Researcher: A tyrosine near the start of a helix stands out in this site, with methionines and a proline nearby. The target is a PadR-family transcriptional regulator from Exiguobacterium, and the binder is a helical miniprotein of 71 residues.

Target sequence: MPRNDTIELGELTDSMFYILLALTEPRHGYLIMQFVEELTAGRMQIGPASMYTIIKKLVAAGLIHPLDGDGKKKSYLITDAGRDLLRDDVKRRQAIVEDARFILEGEGHV

Starting binder: SNPNVTEEQIQDMRELVDFLESQVEDARPKVSRAKYREMRSKLRQLRRFIRERDAAEHSRVSKELWKLLKQ

A model of the two together, with the target as the first chain:
């Protein structure tokens, strides 16, 4: 993987974005998968290794935290920092779409 | 042993199995006894593939277990 983490740059990969959206309410890992698949009508499917790796990265970055359990049952919840980053990333994505629409639809800029 | 499987990969495989086991136990009250037994069987297979250093089968069975959890 590239050494340049997108979280350090204030950007979310699509998988991280949807996982954070799912974790605006407490969820276990497999319920995150179900939520994301339903929300995206099957466009986003997150495998078990990817889910674990992303959860681990998001916890380490302070964007989600595990909720209390006996270590065998874990749910997660977004932190305030995670909510802020999610909101900023929505703005970043909106700006990207607007730039593309300007070029693709604004070709009458004569 | 498989010389293409590193000790870091083996540790990653162990951590994934621990994660999957936690998900299976969370799902236990929500799934049938037959499905739970199938999930436990896949966890046993995953532990065997760690001992055998078989990353390909570990990955395949991990995905099968994940799919069962989705249902």
């Amino acid at each position: 993987m590239p050494r340049n983490d997108t979280i350090e740059l204030g950007e979310l990969t699509d998988s991280m974005f949807y996982i954070l959206l799912a974790l605006t309410e407490p969820r276990h890992g497999y319920l995150i998968m179900q939520f994301v698949e339903e929300l995206t009508a099957g466009r986003m499917q997150i495998g078990p290794a990817s889910m674990y790796t992303i959860i681990k990265k998001l916890v380490a970055a302070g964007l989600i935290h595990p909720l209390d359990g006996d270590g065998k049952k874990k749910s997660y919840l977004i932190t305030d920092a995670g909510r802020d980053l999610l909101r900023d990333d929505v703005k970043r994505r909106q700006a990207i779409v607007e730039d593309a629409r300007f070029i693709l639809e604004g070709e009458g800029h004569v | 042993s498989n010389p293409n499987v590193t000790e870091e990969q083996i540790q990653d495989m162990r951590e994934l199995v621990d994660f999957l086991e936690s998900q299976v136990e969370d799902a236990r009250p929500k799934v049938s006894r037959a499905k739970y037994r199938e999930m436990r069987s896949k966890l046993r297979q995953l532990r065997r593939f760690i001992r055998e250093r078989d990353a390909a089968e570990h990955s395949r069975v991990s995905k099968e277990l994940w799919k069962l959890l989705k249902q």

How do they fit together?

Modeller: The structures and the effects of every swap are computed predictions, not measurements. The binder's first helix runs across target Tyr52, Met51, Tyr30 and His28, while its third meets target Pro48, Tyr30, Met33 and Glu37. Swaps are always in the binder, and each mutant is built on and compared with the reference, the best design so far.

Researcher: Binder Glu21 has no steady contact, and Ser22 just grazes target Lys72. Should I expect E21L with S22N to leave binding intact, or change it?

Modeller: Change it, much for the worse, according to the prediction. No convincing complex forms, and such meagre original contacts don't explain why.

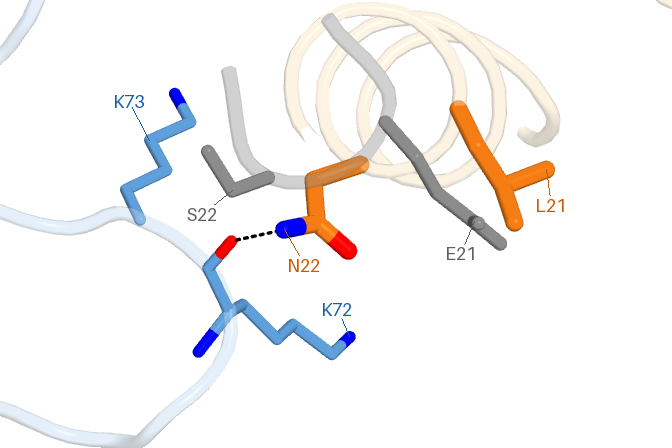
S22N and E21L near target Lys72 and Lys73, with old side chains gray, new ones orange and target residues blue. Only one of the repeated predictions is pictured each time, with dashes for its possible hydrogen bonds; the text follows the consensus of the predictions, so the two can differ.

Researcher: Binder Glu25 has no lasting contact, and Ser62 brushes target Pro48. Does binding get worse or better with E25Y and S62E?

Modeller: Far worse, most likely, with no reliable placement of the binder. A longer, charged side chain may fit poorly beside the nonpolar proline, but either swap could be responsible.

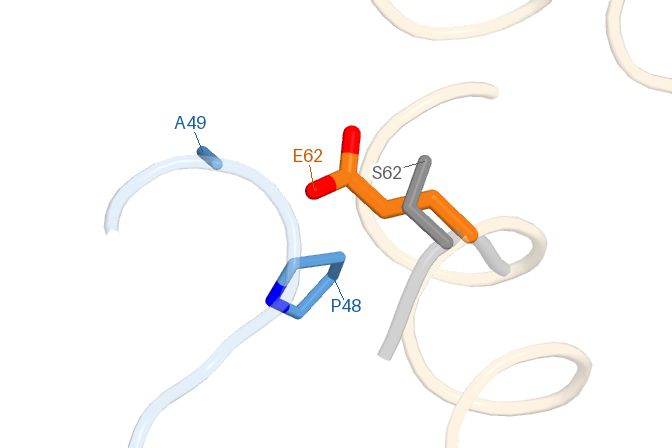
S62E beside target Pro48 and Ala49.

Researcher: Binder Glu15 rests on target Tyr52, hydrogen-bonds to it and forms a salt bridge with target Lys56. Binder Ala27 sits against target Tyr30. Characterise the outcome of E15D with A27F.

Modeller: Severely impaired binding is predicted, with no settled arrangement. Aspartate has less reach than glutamate, and phenylalanine may be too bulky where a methyl group met the tyrosine. This mutant cannot separate the two.

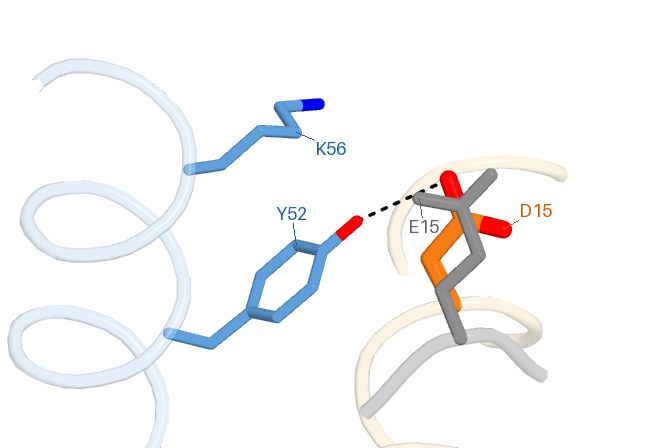
E15D with target Tyr52 and Lys56.

Researcher: Binder Val17 makes no steady contact, and Ser22 skims target Lys72. What is the expected outcome of V17A with S22E?

Modeller: Probably improved binding, so this becomes the reference. Ala17 stays off the target, and Glu22 lightly touches target Lys74. A negative charge may suit that lysine-rich loop, and both new residues favor helices more than the old ones. Neither swap can take the credit alone.

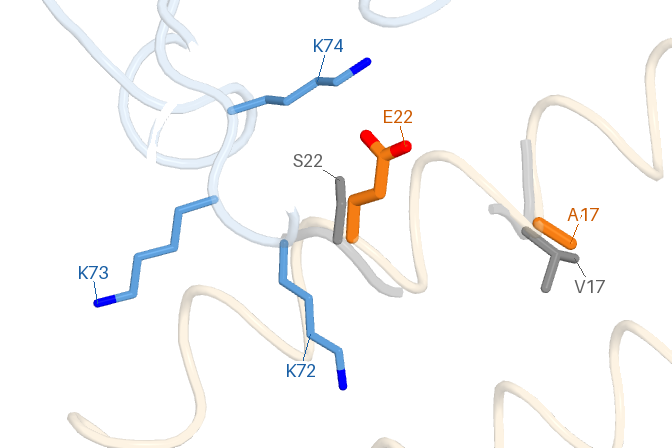
S22E and V17A, shown with target Lys72, Lys73 and Lys74.

Researcher: Binder Leu20 only brushes target Pro48. Binder Trp66 nestles among target Tyr30, Met33, Gly47, Pro48 and Met51, and hydrogen-bonds to the backbone of target Ile46. Would L20Y with W66M leave binding intact?

Modeller: No, predicted binding falls steeply, and the binder finds no dependable position. Methionine has neither tryptophan's broad face nor its ring NH, which seems the likeliest cause, though Tyr20 may also crowd the interface.

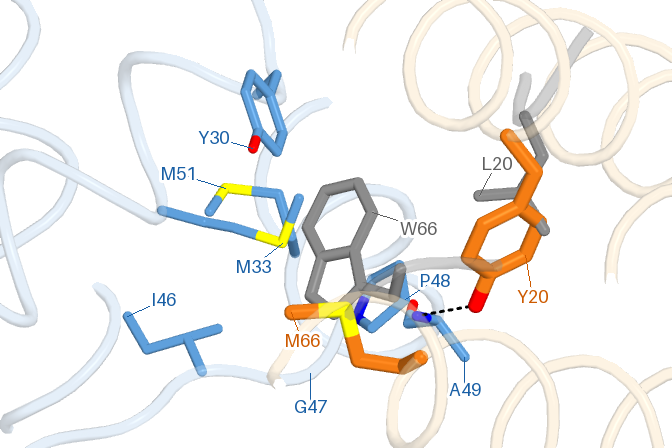
W66M and L20Y, with target Tyr30, Met33, Ile46, Pro48 and Met51.

Researcher: Binder Phe19 lies against target Met51, Tyr52 and Ile55. Binder Asp26 touches target His28 and Tyr30, hydrogen-bonding to the histidine. Is binding worse or better with F19E and D26A?

Modeller: Much worse, most likely, and no trustworthy complex emerges. I suspect the glutamate, since burying a charge against a greasy patch costs it the surrounding water with little in return.

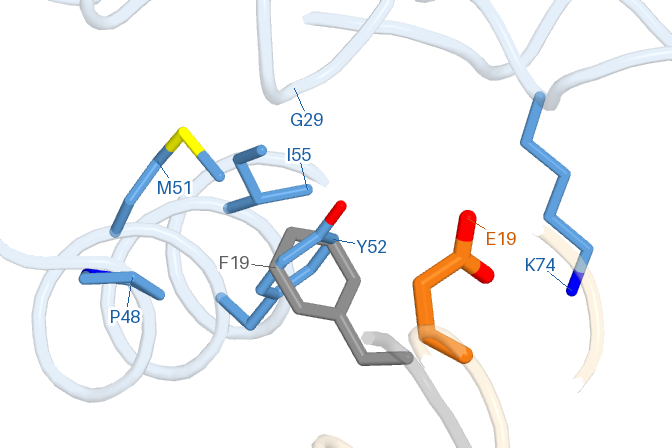
F19E facing target Met51, Tyr52 and Ile55.

Researcher: Binder Leu20 grazes target Pro48, and in this reference binder Lys30 only skims target Tyr30 and Leu31. How would you characterise L20H with K30M?

Modeller: As greatly impaired binding in the model, with no clear docking. These light contacts explain little. Leu20 might support the binder's own helical packing, which would fit the results with both histidine and tyrosine, but neither came alone.

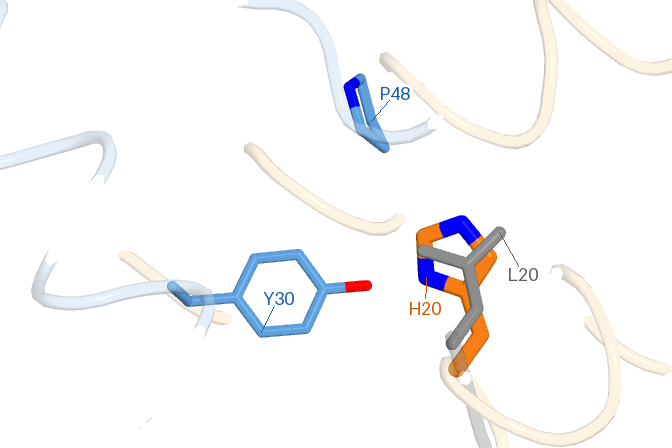
L20H with target Tyr30 and Pro48.

Researcher: Binder Leu16 covers target Pro48 and Ala49. Binder Lys70 lies along target Met33 and Glu37, forming a salt bridge with the glutamate, and its backbone hydrogen-bonds to target Gln34. What is expected of L16M with K70Y?

Modeller: Probably sharply diminished binding, with the binder's position left uncertain. Tyrosine cannot supply lysine's positive charge, and flexible methionine may fit less snugly than branched leucine. Either could matter.

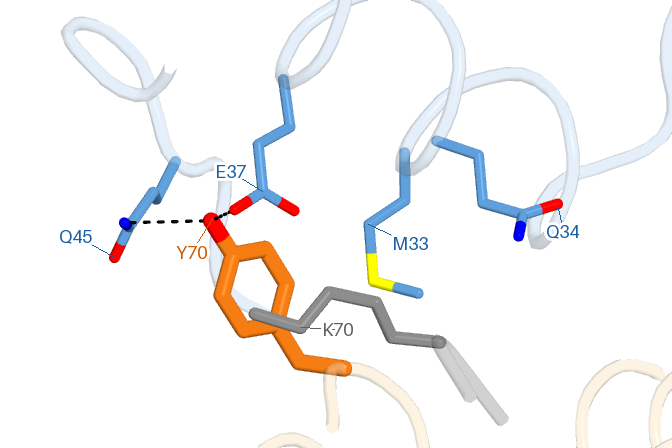
K70Y near target Met33, Gln34 and Glu37.

Researcher: Take binder Leu16 again, on target Pro48 and Ala49, and binder Asp26, against target His28 and Tyr30. Should L16K with D26E change binding?

Modeller: Yes, the prediction is far worse and offers no credible complex. Lysine brings a charge to a nonpolar contact, which is a plausible cause. The longer acid at position 26 may also sit badly.

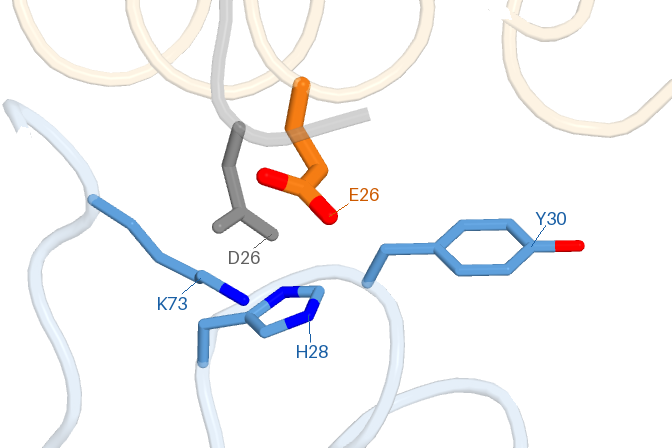
D26E with target His28, Tyr30 and Lys73.

Researcher: Binder Phe19 meets target Met51, Tyr52 and Ile55, and binder Asp26 has its hydrogen bond to target His28. Does binding get worse or better with F19W and D26A?

Modeller: Better, most likely, and this is the new reference. Trp19 keeps the phenylalanine's contacts, reaches target Gly29 and hydrogen-bonds to target Tyr76. Ala26 still touches target His28, without the hydrogen bond, while binder Leu16 shifts from target Pro48 toward Tyr52.

This mutant differs from F19E with D26A only at position 19, so tryptophan is strongly favored over glutamate there. The gain over the previous reference could come from either swap.

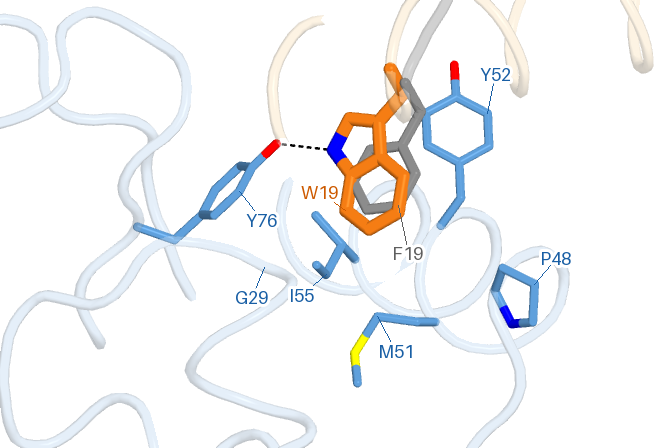
F19W among target Gly29, Met51, Tyr52, Ile55 and Tyr76.

Researcher: Binder Glu22 now grazes target Lys73, and binder Ala27 rests on target Tyr30. Characterise the outcome of E22Q with A27P.

Modeller: Impaired binding, as modelled. Gln22 brushes target Lys72 and Lys74, and Pro27 meets target Lys73 instead of Tyr30. Binder Gln23 also loses its packing on that tyrosine, although binder Arg28 moves in to hydrogen-bond to it. Proline lacks a backbone NH and may distort the helix, and losing the charge at position 22 could add to the cost.

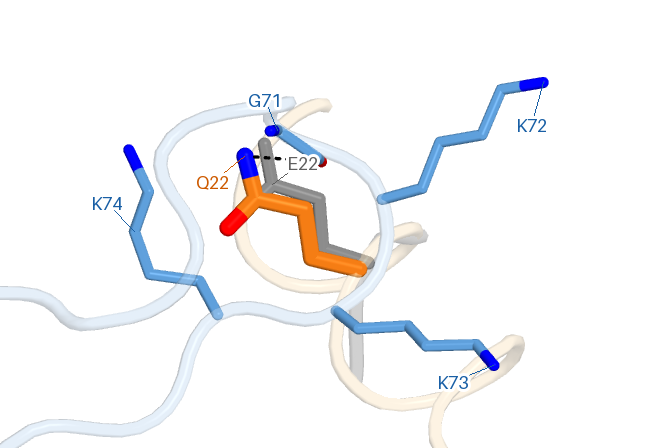
E22Q beside target Lys72, Lys73 and Lys74.

Researcher: Binder Trp19 spans target Gly29, Met51, Tyr52 and Ile55 and bonds to Tyr76, while binder Ala26 touches target His28. What is the expected outcome of W19F with A26L?

Modeller: Probably unchanged binding, so the reference stays. Phe19 keeps target Met51, Tyr52 and Ile55 but gives up Gly29 and the Tyr76 hydrogen bond. Leu26 touches target His28 and Lys73. Perhaps leucine compensates for the smaller ring, or perhaps removing Asp26 mattered more all along than adding tryptophan.

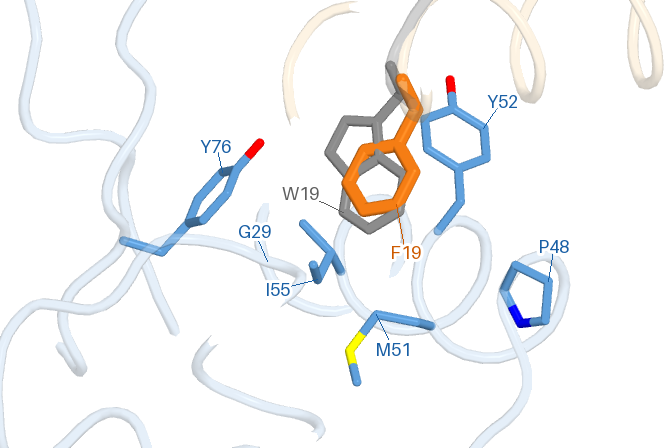
W19F with target Gly29, Met51, Tyr52, Ile55 and Tyr76.

Researcher: Neither binder Glu8 nor binder Lys35 has a steady contact with the target. Should I expect E8R with K35L to leave binding intact, or change it?

Modeller: Change it, for the better in the prediction, and the reference takes on both swaps. Leu35, in the second helix, remains off the target. Arg8 comes near target Lys56, a pairing of like charges that would ordinarily repel. The contacts don't account for this gain.

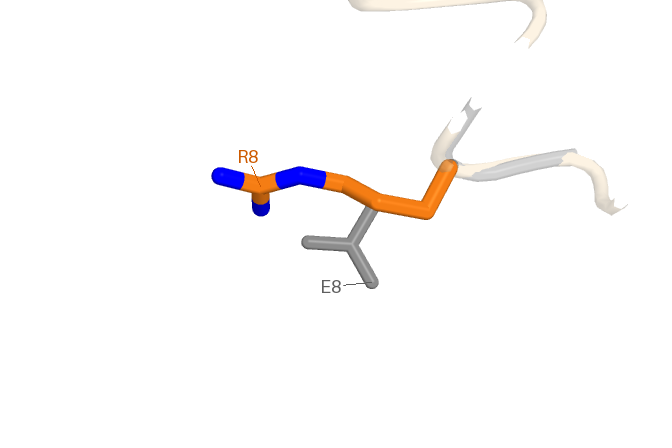
E8R, with no target residue close enough to be drawn.

Researcher: Binder Glu15 still engages target Tyr52 and Lys56, and binder Glu22 brushes target Lys72 and Lys74. Is binding worse or better with E15F and E22R?

Modeller: Far worse, most likely, with no well-defined complex. Phenylalanine puts a bulky nonpolar ring where an acid had polar partners, and arginine faces a loop that is already positive. Both are plausible penalties.

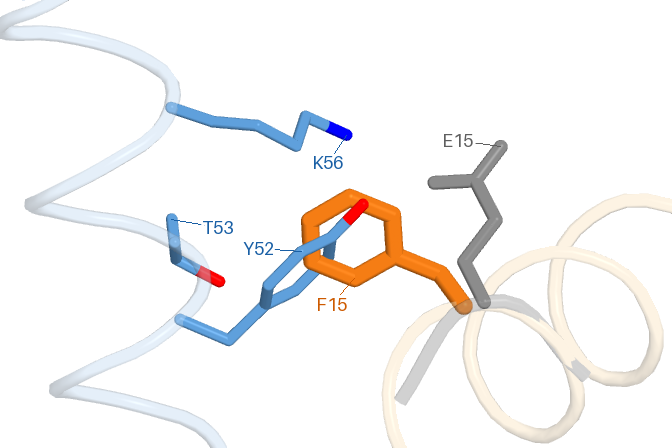
E15F drawn in the reference's pose, with target Tyr52, Thr53 and Lys56.

Researcher: Binder Glu15 has its hydrogen bond to target Tyr52 and salt bridge to target Lys56, and binder Glu25 now just reaches target Lys73. Characterise E15D with E25Q.

Modeller: Essentially unchanged predicted binding, and the reference stands. Asp15 still leans on target Tyr52 but makes neither polar link, and Gln25 has no steady contact. Those links therefore look dispensable here. That casts suspicion on A27F in the earlier E15D mutant, although the reference has changed since then.

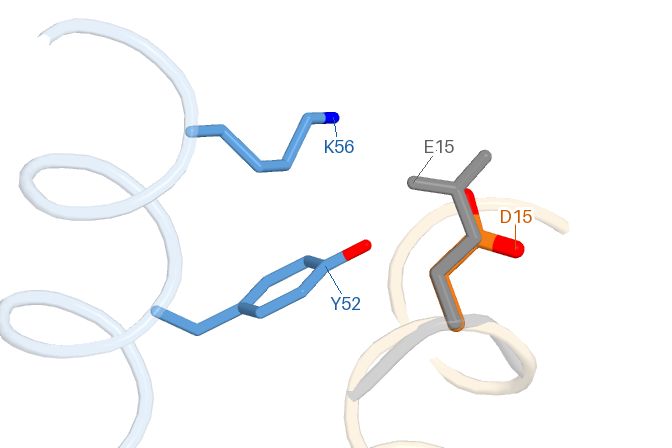
E15D beside target Tyr52 and Lys56.

Researcher: Binder Trp19 fills the patch around target Met51, Tyr52 and Ile55, and binder Lys70 lies on target Met33 and pairs with Glu37. What is expected of W19E with K70E?

Modeller: Probably heavily diminished binding, and the binder docks differently. Glu19 hydrogen-bonds to target Tyr52 and forms a salt bridge with target Lys74, while Glu70 ends up against target His28. The original arrangement presumably suffers from one acid facing a nonpolar patch and another facing target Glu37, and the new contacts don't make up for it.

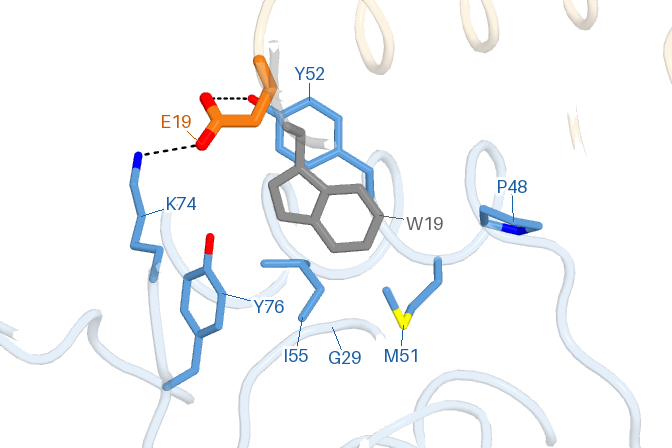
W19E with target Met51, Tyr52, Ile55 and Lys74.

Researcher: Binder Leu16 now touches target Ala49 and Tyr52. Binder Trp66 remains among target Tyr30, Met33, Gly47, Pro48 and Met51, bonded to the Ile46 backbone. Would L16M with W66A leave binding intact?

Modeller: No, it is predicted to be far weaker, with no reliable fit. Alanine would leave the tryptophan's pocket largely empty, the most natural explanation. Still, L16M also appeared in another poor mutant, so it may share the blame.

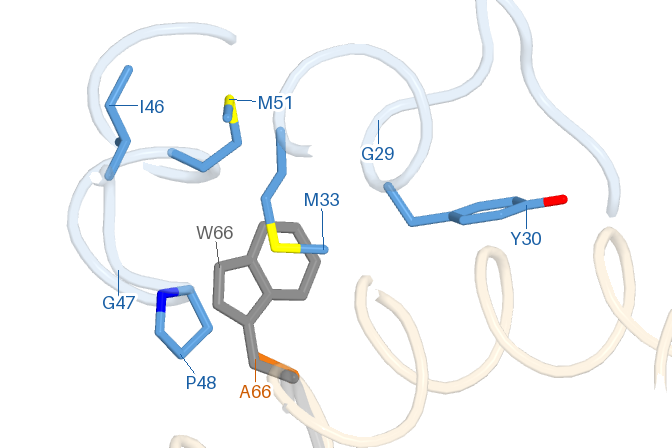
W66A drawn in the reference's pose, with target Tyr30, Met33, Ile46, Pro48 and Met51.

Researcher: Which design comes out best overall?

Modeller: The one carrying E8R, V17A, F19W, S22E, D26A and K35L. Its modelled interface is confident, and its predicted binding is far better than the starting binder's.

Final binder: SNPNVTERQIQDMRELADWLEEQVEAARPKVSRALYREMRSKLRQLRRFIRERDAAEHSRVSKELWKLLKQ

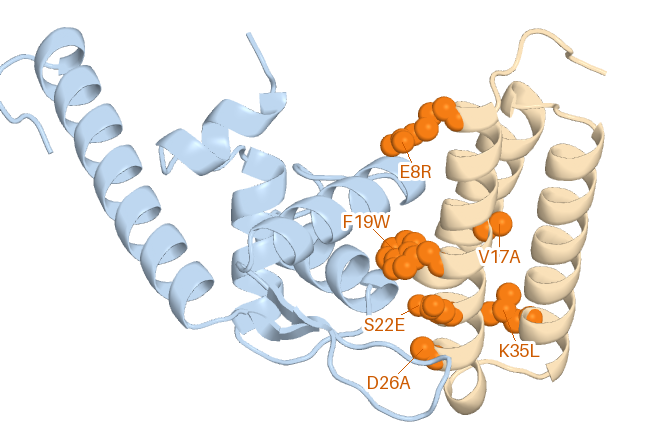
The final complex, with the target pale blue, the binder pale orange and side chains that differ from the start as orange spheres.

Researcher: So what does this target want from a binder?

Modeller: The predictions favor two aromatic anchors: tryptophan or phenylalanine at binder position 19, on target Met51, Tyr52 and Ile55, and tryptophan at 66, between target Tyr30, Met33 and Pro48. Around them, they favor leucine at 16 and 20, an acid of either length at 15 beside target Tyr52, and lysine at 70 opposite target Glu37. Alanine or leucine suits position 26 by target His28, alanine suits 27 against target Tyr30, and glutamate suits 22 near the target's lysine loop.

Binder Gln23 hydrogen-bonds to the backbone of target Gly29 and Tyr30, while binder Lys63 and Leu69 rest on target Pro48 and Tyr30 respectively, though no swap probes these positions.

The predictions argue most clearly against an acid at 19. They also discourage shrinking Trp66, a charge at 16, bulk or proline at 27, a positive charge at 22 and losing the one at 70. Because every mutant pairs two swaps, most of these preferences remain inferences.